S23 ribosomal protein: notes on a minibinder and its surface

The binder covers a mostly helical face of the target, S23 ribosomal protein from Gammaproteobacteria; the sequence used may be one domain of it. Greasy and aromatic side chains (A23, W26, I27, Y37, L38, F46, W49, A60) sit among acidic ones (E24, D35, D42, D47, D50, E65), with polar T30, Q31, T34, T53 and H57 between them and a basic residue, R67, near one edge. A short loop, I41 to Q44, joins the helical parts. Every structure and binding effect below is computed, not measured, and would need an experiment to confirm it.

Target sequence: MREQQGIEAEKMHKQVAVEFECAEVWIRATQLSTDIYLELIDCQDFDFWDQITQIGHAIASSIAEGRARTAFNDCADHLVSARKACRELLRQIETGQKIEHIEPSIGDQWISETRQITAMLTALVTALLTARNNALQPA

The binder is a 65-residue minibinder with three helices. The starting design has no reliably predicted placement on the target, so its contacts cannot be listed. It serves as the first template, and each step is compared with the template of the moment.

Starting design: MSRRERRRAELRRRKARTERFVARLRAIYERQPDLLANDPEFAETTRSNLARVQEAIDELDALLR

Folding the sequences together gives this model.
Amino acid sequence: MREQQGIEAEKMHKQVAVEFECAEVWIRATQLSTDIYLELIDCQDFDFWDQITQIGHAIASSIAEGRARTAFNDCADHLVSARKACRELLRQIETGQKIEHIEPSIGDQWISETRQITAMLTALVTALLTARNNALQPA
Amino acid sequence: MSRRERRRAELRRRKARTERFVARLRAIYERQPDLLANDPEFAETTRSNLARVQEAIDELDALLR
């Protein structure tokens, strides 16, 4: 039985899949951040605009930082930070709808995308922690 | 300060904010060189996003002339 070779091949396959999914979630987060920025470029509430665009940037930046890490815990920590920023973004979008800075239908689209990104980040964190636990169990 | 001067000051602030956003986006992009080299969809999405924000800067410049 080639247990060591099979375990290393599975770890390598999972690491490649996680890097690919990080790229996909990064693309979507960057697109969302850009869409929010451009839609609200004329917003008269400069503090709201600055806050929501910084949160959008933080999502994309945290994903990029996590992707650059080689340690499972470091990568997962950055993706958890990105997920936290997604939750803050949801709150800011809902506030923007309520105070009429964000058109309701556009805000609903952004909420849906943010929730999908959150789900992708949750799956990636779970995959990273599973891969870490497998790496700690050699047989 | 005139109404025109207030409008121009607002446009300059929006331009400065837009320029900071481009710088932040480029910094994120520059930390992903393997995706640029090996993933055409990533490279095109990044180029498209930067072009859209630059277009907003160009529009603000036109209004400030």

Step 1. The swaps are R52V and A56M, both in the binder's helix 3. Predicted affinity falls, and the starting design remains the template. V52 gives up a positive charge for a small greasy side chain, while M56 is longer and greasier than the alanine it replaces. Neither the old nor the new complex has a trustworthy predicted placement, so the contacts cannot explain the drop.

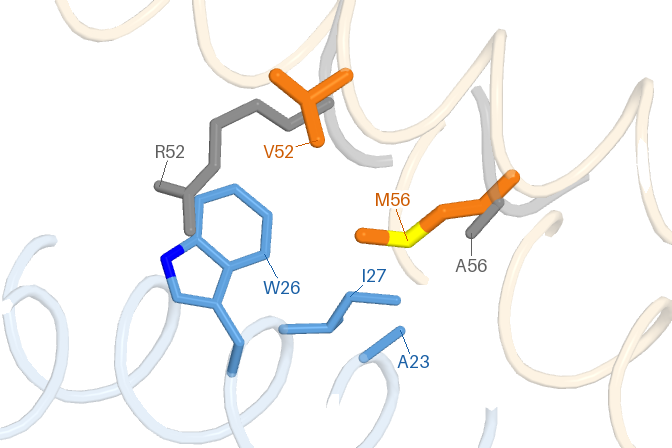
Close-up of R52V and A56M, with the old binder laid onto the new pose; old side chains are gray, new ones orange, and the target's A23, W26 and I27 blue. Only one of the repeated predictions is pictured each time, with dashes for its possible hydrogen bonds; the description keeps to bonds found in a majority of the models.

Step 2. Two swaps in helix 1, R24K and I28L, go into the starting design. Predicted affinity rises, and this version becomes the template. The placement is now clear enough to read: K24 lies against the target's H57, and L28 touches W26, H57, A60 and S61. Leucine and isoleucine are equally greasy but differently branched, so shape may matter here; the two swaps are not separated.

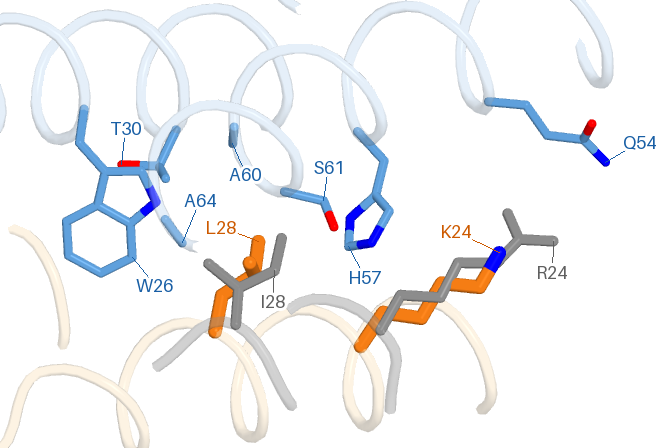
Close-up of I28L and R24K beside the target's W26, T30, Q54, H57, A60, S61 and A64.

Step 3. R14H in helix 1 is paired with N49E in helix 3. Predicted affinity falls sharply, and the template stays. In the template, R14 forms a salt bridge with the target's D42, while N49 hydrogen-bonds to Q31 and rests on T34. With H14 and E49 the predicted placement is no longer reliable. Histidine is a weaker partner for an acid than arginine, because it is mostly uncharged at neutral pH, which may contribute.

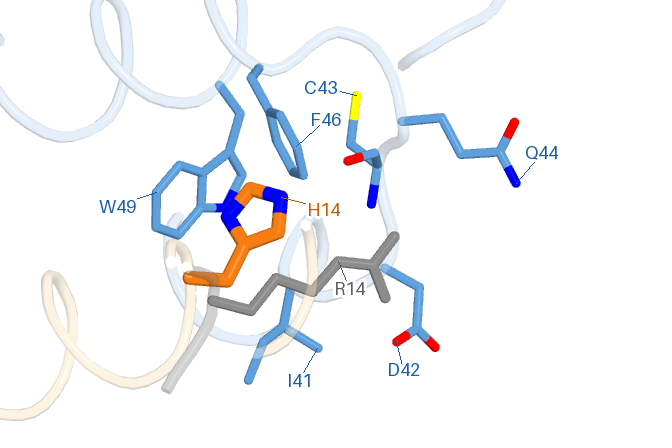
Close-up of R14H, with the variant laid onto the earlier design's pose, near the target's I41, D42, C43, Q44, F46 and W49.

Step 4. Both swaps keep a positive charge: R14K in helix 1 and R52K in helix 3. Predicted affinity is about level, so the template is kept. R14's salt bridge with the target's D42 gives way to light contact between K14 and Y37, I41 and D42. R52 pairs with D35 and lies on L38; K52 keeps only the L38 contact. Retaining the charge at both positions may offset these losses.

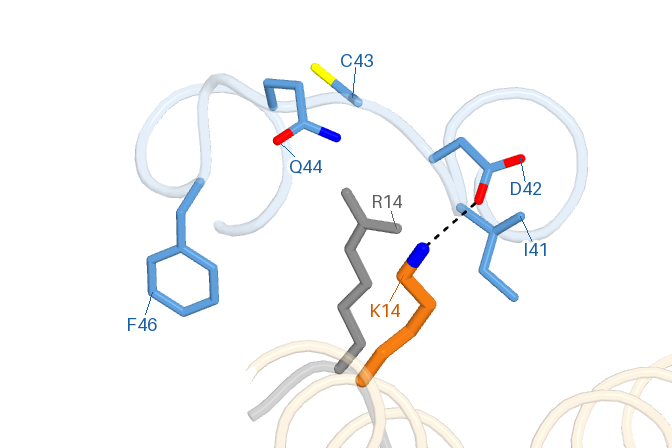
Close-up of R14K near the target's I41, D42, C43, Q44 and F46.

Step 5. Three swaps are made: K24R and L28I in helix 1, and L35A in helix 2. Predicted affinity falls, and the template is unchanged. K24 had touched the target's H57, L28 had covered W26, H57, A60 and S61, and L35 had rested on A23 and W26. None of these contacts can be read in the variant. The first two swaps undo step 2, and alanine also offers less greasy surface at 35, so the blame is shared.

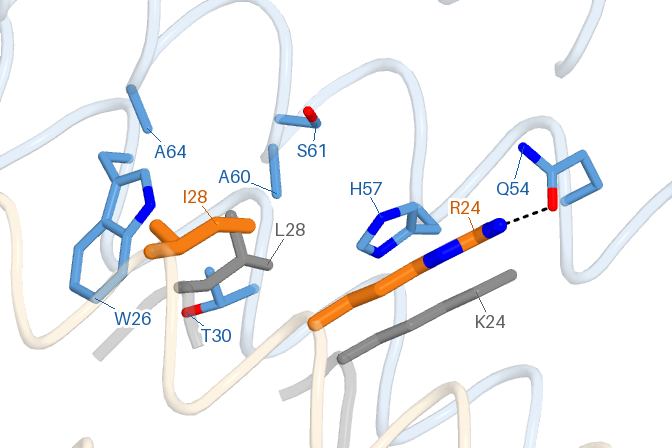
Close-up of L28I and K24R near the target's W26, T30, Q54, H57, A60, S61 and A64.

Step 6. Q32N lies in the loop between helices 1 and 2, and L36F in helix 2. Predicted affinity falls, and neither swap is carried forward. Q32 had touched the target's W26 and R67 and hydrogen-bonded to R67, whereas L36 had no lasting contact. The new placement is unclear. Asparagine has the same amide group on a shorter side chain, so reach may be part of the problem, though L36F is not ruled out.

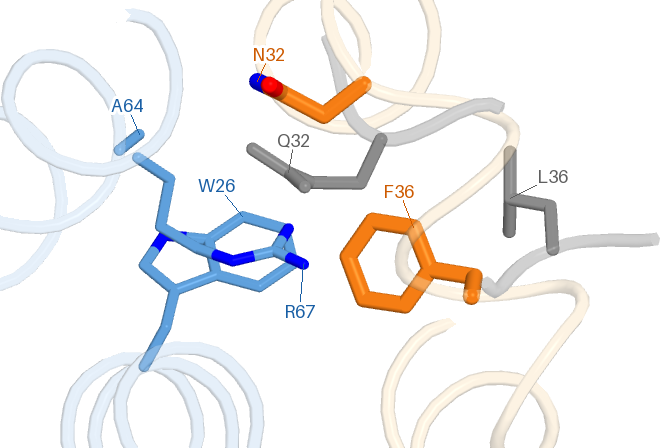
Close-up of Q32N and L36F, with the variant laid onto the earlier design's pose, near the target's W26, A64 and R67.

Step 7. Q32N appears again in the loop, now with R52Q in helix 3. Predicted affinity drops by a wide margin, and the template holds. The template's Q32 contacts with the target's W26 and R67 can no longer be read, nor can R52's salt bridge with D35 and its contact with L38. Glutamine is uncharged and cannot replace that salt bridge, a plausible part of the loss alongside the shorter side chain at 32.

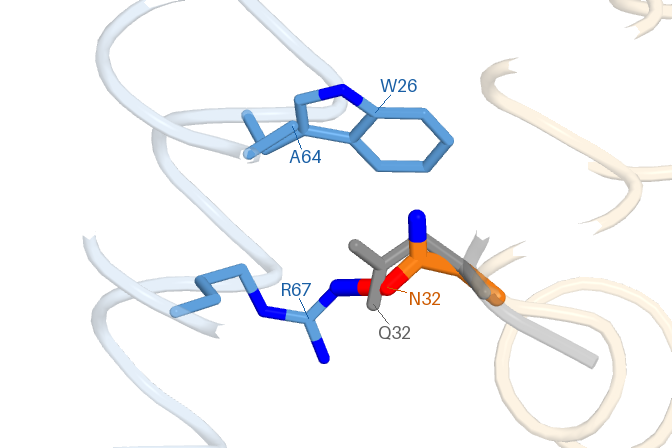
Close-up of Q32N near the target's W26, A64 and R67.

Step 8. Two arginines in helix 1 change, through R14L and R17Y. The result is a large fall in predicted affinity, and the template stays. R14 had paired with the target's D42, while R17 had lain against F46 and W49. The variant has no dependable placement. Both swaps remove positive charge from a region facing acidic residues, which may be costly, but the separate effects are unknown.

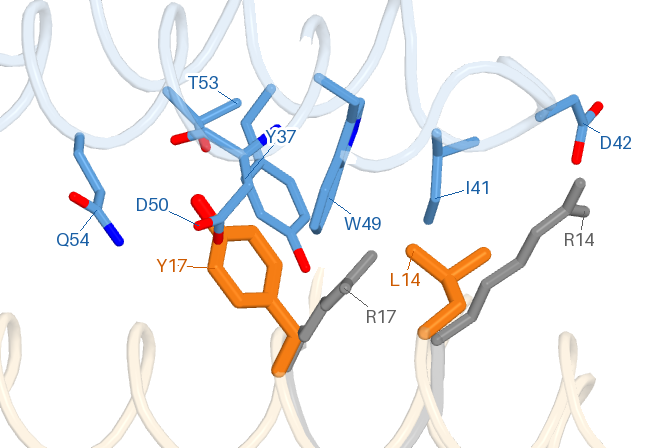
Close-up of R14L and R17Y, with the variant laid onto the earlier design's pose, near the target's Y37, I41, D42, W49, D50, T53 and Q54.

Step 9. Three swaps are combined: Q32M in the loop, L35V in helix 2 and T45I in helix 3. Predicted affinity rises sharply, and this version becomes the template. M32 touches the target's W26, A64 and R67, giving up Q32's hydrogen bond to R67. V35 keeps A23 but loses W26, while I45 gains I27, where T45 had only grazed Q31. Nearby, L36 now meets W26, and F42 trades W26 for A23 and E24; L28 loses S61. Added greasy surface at 32 and 45 may help, but the three swaps are not separated.

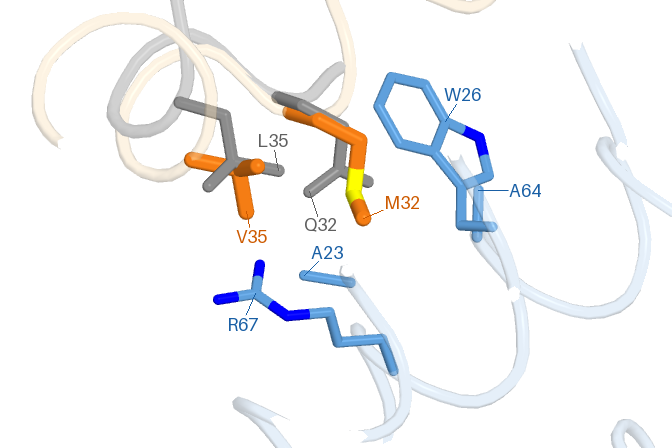
Close-up of Q32M and L35V near the target's A23, W26, A64 and R67.

Step 10. R14A and Y29L are in helix 1, and V35A is in helix 2. Predicted affinity falls heavily, leaving the template as it was. Its R14 pairs with the target's D42, Y29 lies on W26 and T30, and V35 rests on A23. None of these contacts is reliably placed in the variant. The swaps remove a charge, an aromatic ring and some greasy surface, and any of these losses could matter.

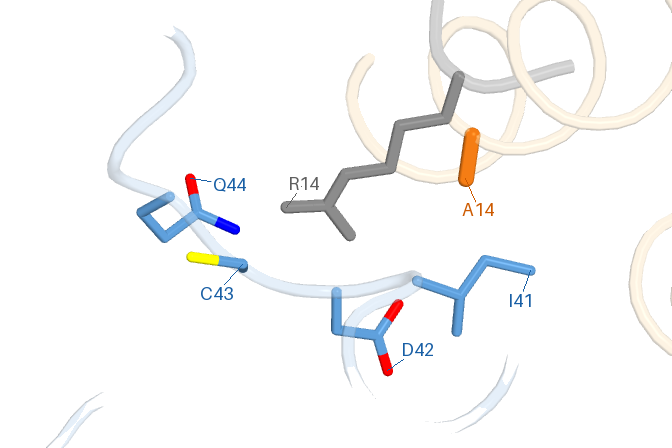
Close-up of R14A near the target's I41, D42, C43 and Q44.

Step 11. R17K in helix 1 is joined by S48R in helix 3. Predicted affinity falls sharply, and the template is retained. Yet K17 gains contacts: it forms a salt bridge with the target's D50, hydrogen-bonds to T53, and touches Y37 and D50 as well as F46 and W49. Its backbone hydrogen bond to Y37 remains. F42 returns to W26 but leaves A23 and E24, and neither S48 nor R48 has a lasting contact. The contacts do not account for so large a drop.

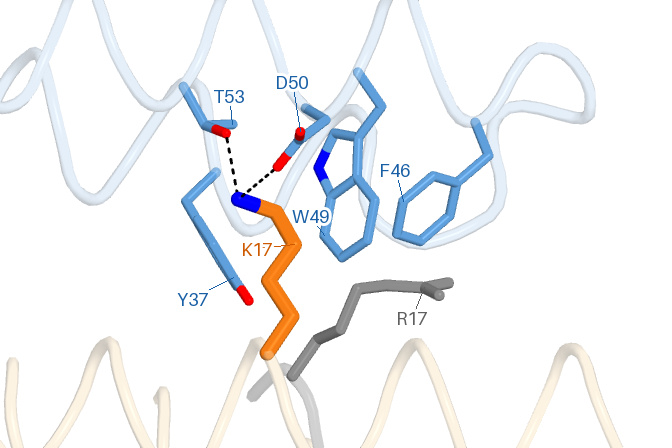
Close-up of R17K near the target's Y37, F46, W49, D50 and T53.

Step 12. R17K returns in helix 1, this time with F42M in helix 3. Predicted affinity rises, and the pair enters the template. K17 again forms the salt bridge with the target's D50 and the hydrogen bond to T53, though its backbone bond to Y37 is gone. M42 keeps A23 and I27 but drops E24. R14 exchanges its D42 salt bridge for a hydrogen bond to the backbone of C43 and contact with F46. Since R17K also appears in step 11, the contrast lies in its partner: S48R may hurt, F42M may help, or both.

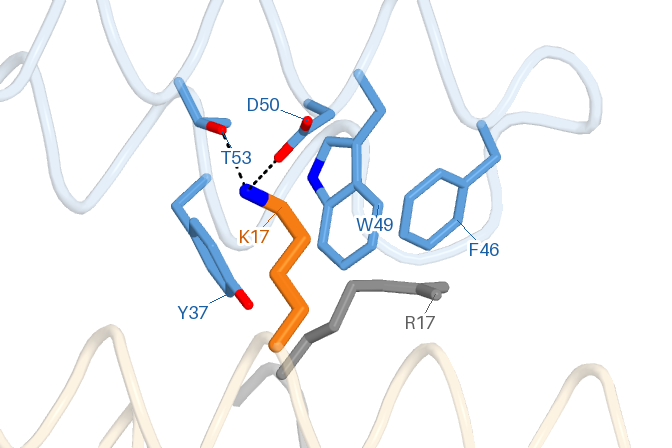
Close-up of R17K near the target's Y37, F46, W49, D50 and T53.

Step 13. R14I in helix 1 is combined with M32E in the loop. Predicted affinity falls a long way, and the template stands. R14 had hydrogen-bonded to the backbone of the target's I41 and C43 and rested on F46 and W49; M32 had covered W26, A64 and R67. I14 and E32 hold no steady contact, the binder shifts, and K17 loses Y37, F46 and T53. Isoleucine cannot make R14's side-chain hydrogen bonds, one likely cost among several.

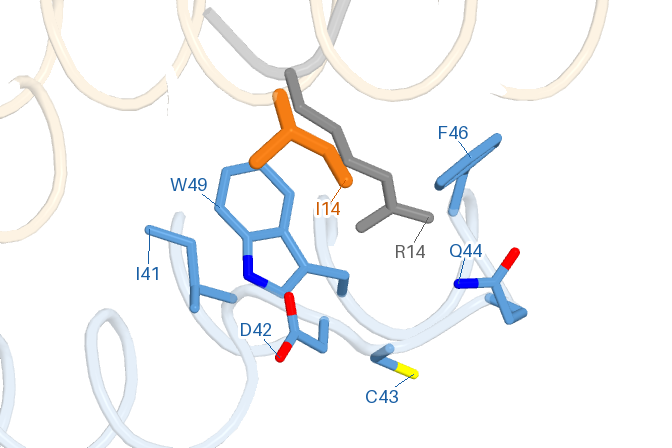
Close-up of R14I near the target's I41, D42, C43, Q44, F46 and W49.

Step 14. K17Y and L28V both lie in helix 1. Predicted affinity falls sharply, so neither is kept. Y17 still touches the target's Y37, F46, W49 and D50 and hydrogen-bonds to D50, but the salt bridge and the bond to T53 are lost. V28 keeps W26 and gains S61 while losing H57 and A60. R14 also leaves F46 and W49, though F21 gains T53. Tyrosine has no positive charge to offer D50, and valine is smaller than leucine; either may contribute.

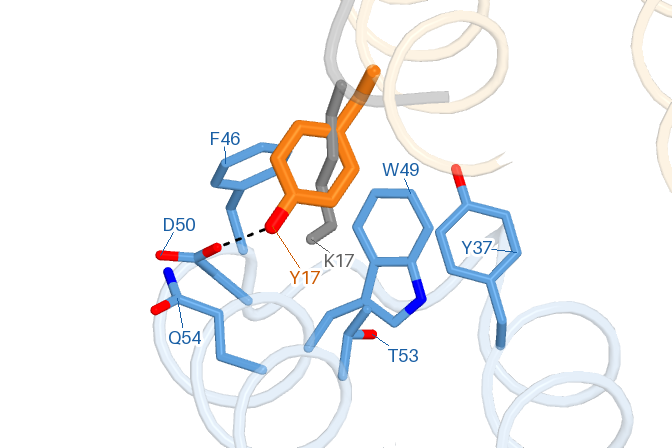
Close-up of K17Y near the target's Y37, F46, W49, D50, T53 and Q54.

Step 15. E10Q in helix 1 is tried with V35A in helix 2. Predicted affinity falls, and the template is unchanged. E10 had only grazed the target's Q44, and Q10 has no lasting contact. V35 had rested on A23, a contact that A35 does not keep. D34, next to the swapped residue, also loses its salt bridge with R67. Alanine's smaller greasy surface may matter more than the marginal change at 10, but this pairing cannot prove it.

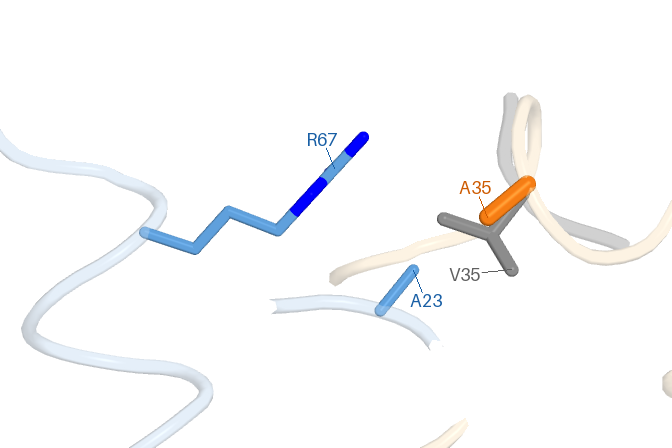
Close-up of V35A near the target's A23 and R67.

Step 16. Two helix 1 swaps, F21V and L25H, are made together. Predicted affinity falls sharply, and the template remains. F21 had lain on the target's T34 and Y37, while L25 had made only light contact with T30, T34 and H57. The variant's placement is not dependable. Valine lacks phenylalanine's ring and much of its bulk, a reasonable suspect, although the polar histidine could also disturb the fit.

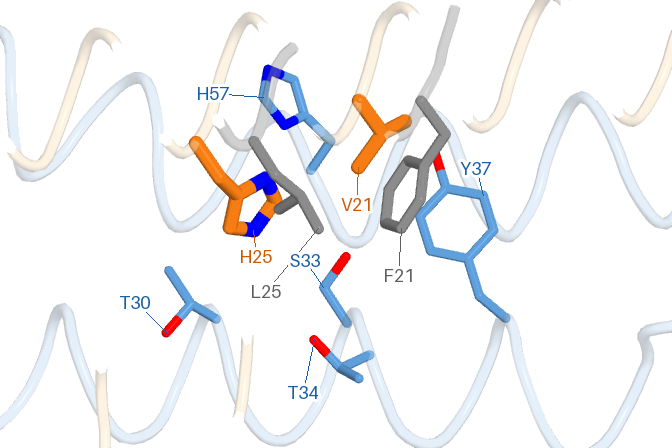
Close-up of F21V and L25H near the target's T30, S33, T34, Y37 and H57.

Step 17. K17E and R31W are both in helix 1. Predicted affinity falls by a large amount, and the template is kept. K17's salt bridge with the target's D50 and its bond to T53 disappear; E17 touches only W49 and sits close to D50 with the same negative charge. W31 still lies on A64 and also touches E65, but cannot form R31's salt bridge with E65. Repulsion at 17 and the lost charge at 31 are both plausible causes.

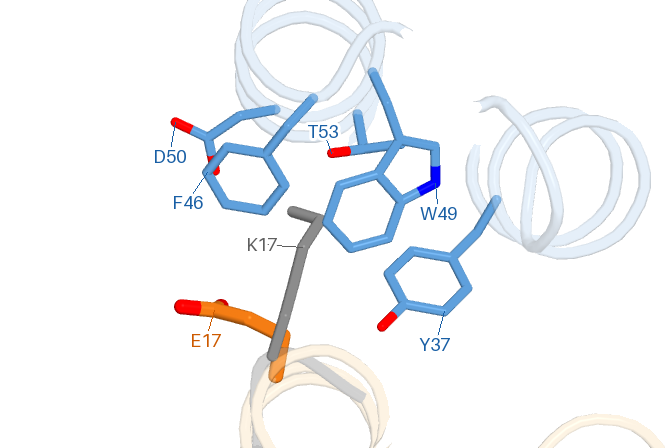
Close-up of K17E near the target's Y37, F46, W49, D50 and T53.

Step 18. Three conservative swaps, K17R, K24R and Y29F, fall in helix 1. Predicted affinity nevertheless drops sharply, and the template stays. R17 touches only the target's W49, without K17's salt bridge to D50 or its bond to T53. R24 keeps H57. F29 still covers W26 and T30 but loses the hydrogen bond to T30, since phenylalanine has no hydroxyl. The losses at 17 and 29 may both count; their shares are unknown.

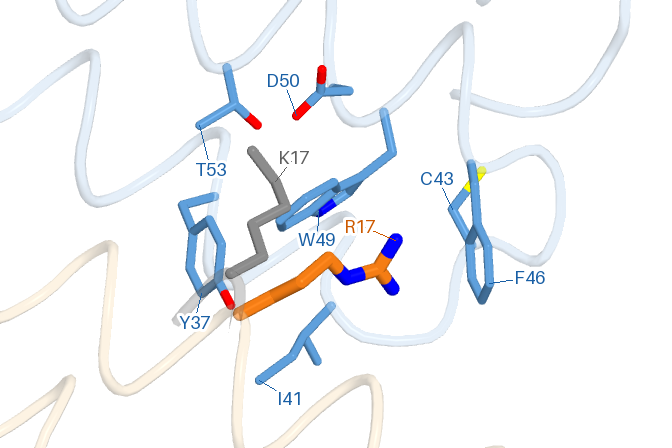
Close-up of K17R near the target's Y37, I41, C43, F46, W49, D50 and T53.

Step 19. F21W in helix 1 meets D34R in helix 2. Predicted affinity falls sharply, and the template is not replaced. F21 had rested on the target's T34 and Y37, and D34 had formed a salt bridge with R67. Neither new side chain has a reliable placement. Arginine at 34 would bring a positive charge towards the positive R67, which may be unfavorable, while tryptophan's larger ring may not fit where phenylalanine did.

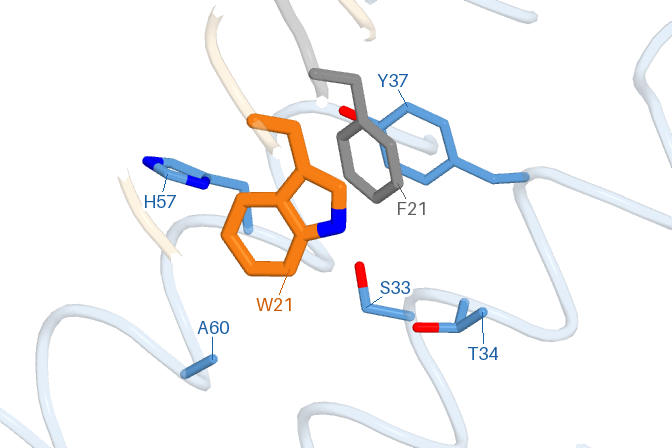
Close-up of F21W near the target's S33, T34, Y37, H57 and A60.

The best design overall is the template from step 12. It carries R17K, R24K, I28L, Q32M, L35V, F42M and T45I, and its predicted affinity is far above that of the starting design. Its predicted placement is also confident.

Final design: MSRRERRRAELRRRKAKTERFVAKLRALYERMPDVLANDPEMAEITRSNLARVQEAIDELDALLR

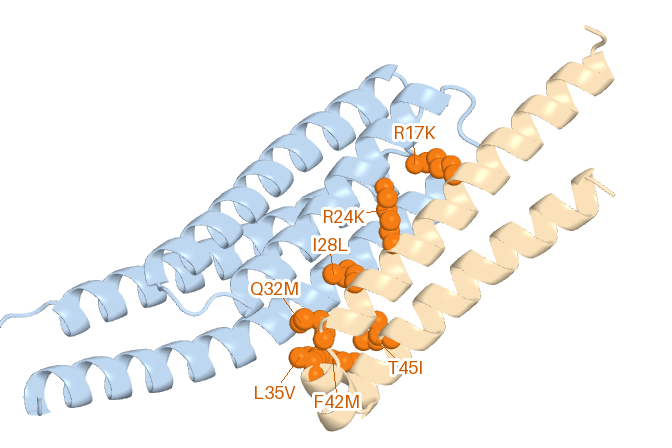
The whole final complex, with the target pale blue, the binder pale orange, and the side chains that differ from the start shown as orange spheres.

What this target wants from a binder, as far as these predictions go, is a greasy core with well-placed charges around it. In the core, the predictions favor leucine at 28 against W26, H57 and A60, and methionine at 32 against W26, A64 and R67. Valine at 35, methionine at 42 and isoleucine at 45 continue that contact across A23 and I27. Alanine at 35 appears only in steps that lose, as do asparagine and glutamate at 32, though always with other swaps. Aromatic residues suit two places: phenylalanine at 21, on T34 and Y37, and tyrosine at 29, which covers W26 and T30 and also bonds to T30.

Around this core, the acidic patches favor positive side chains. Lysine at 17 reaches D50 and T53 in the final design; tyrosine, glutamate and a return to arginine there all accompany large falls. R13 pairs with D47, R31 with E65 and R52 with D35. R14 bonds to the loop at I41 and C43, and its uncharged replacements all come with large falls. Lysine seems tolerable at 14 and 52, but that was seen only with both swaps together in an earlier template. At the edge near R67 the preference reverses, and an acid, D34, is the better match.

The predictions therefore advise against placing acids beside D50, removing the positive charges that face acidic residues, or shrinking the greasy contacts around A23 and W26. They also advise caution away from the visible contacts: S48R touches nothing steadily, yet it accompanies a large fall. Because every step combines swaps, these are leanings for each position rather than isolated effects, and testing single swaps would be the natural way to sharpen them.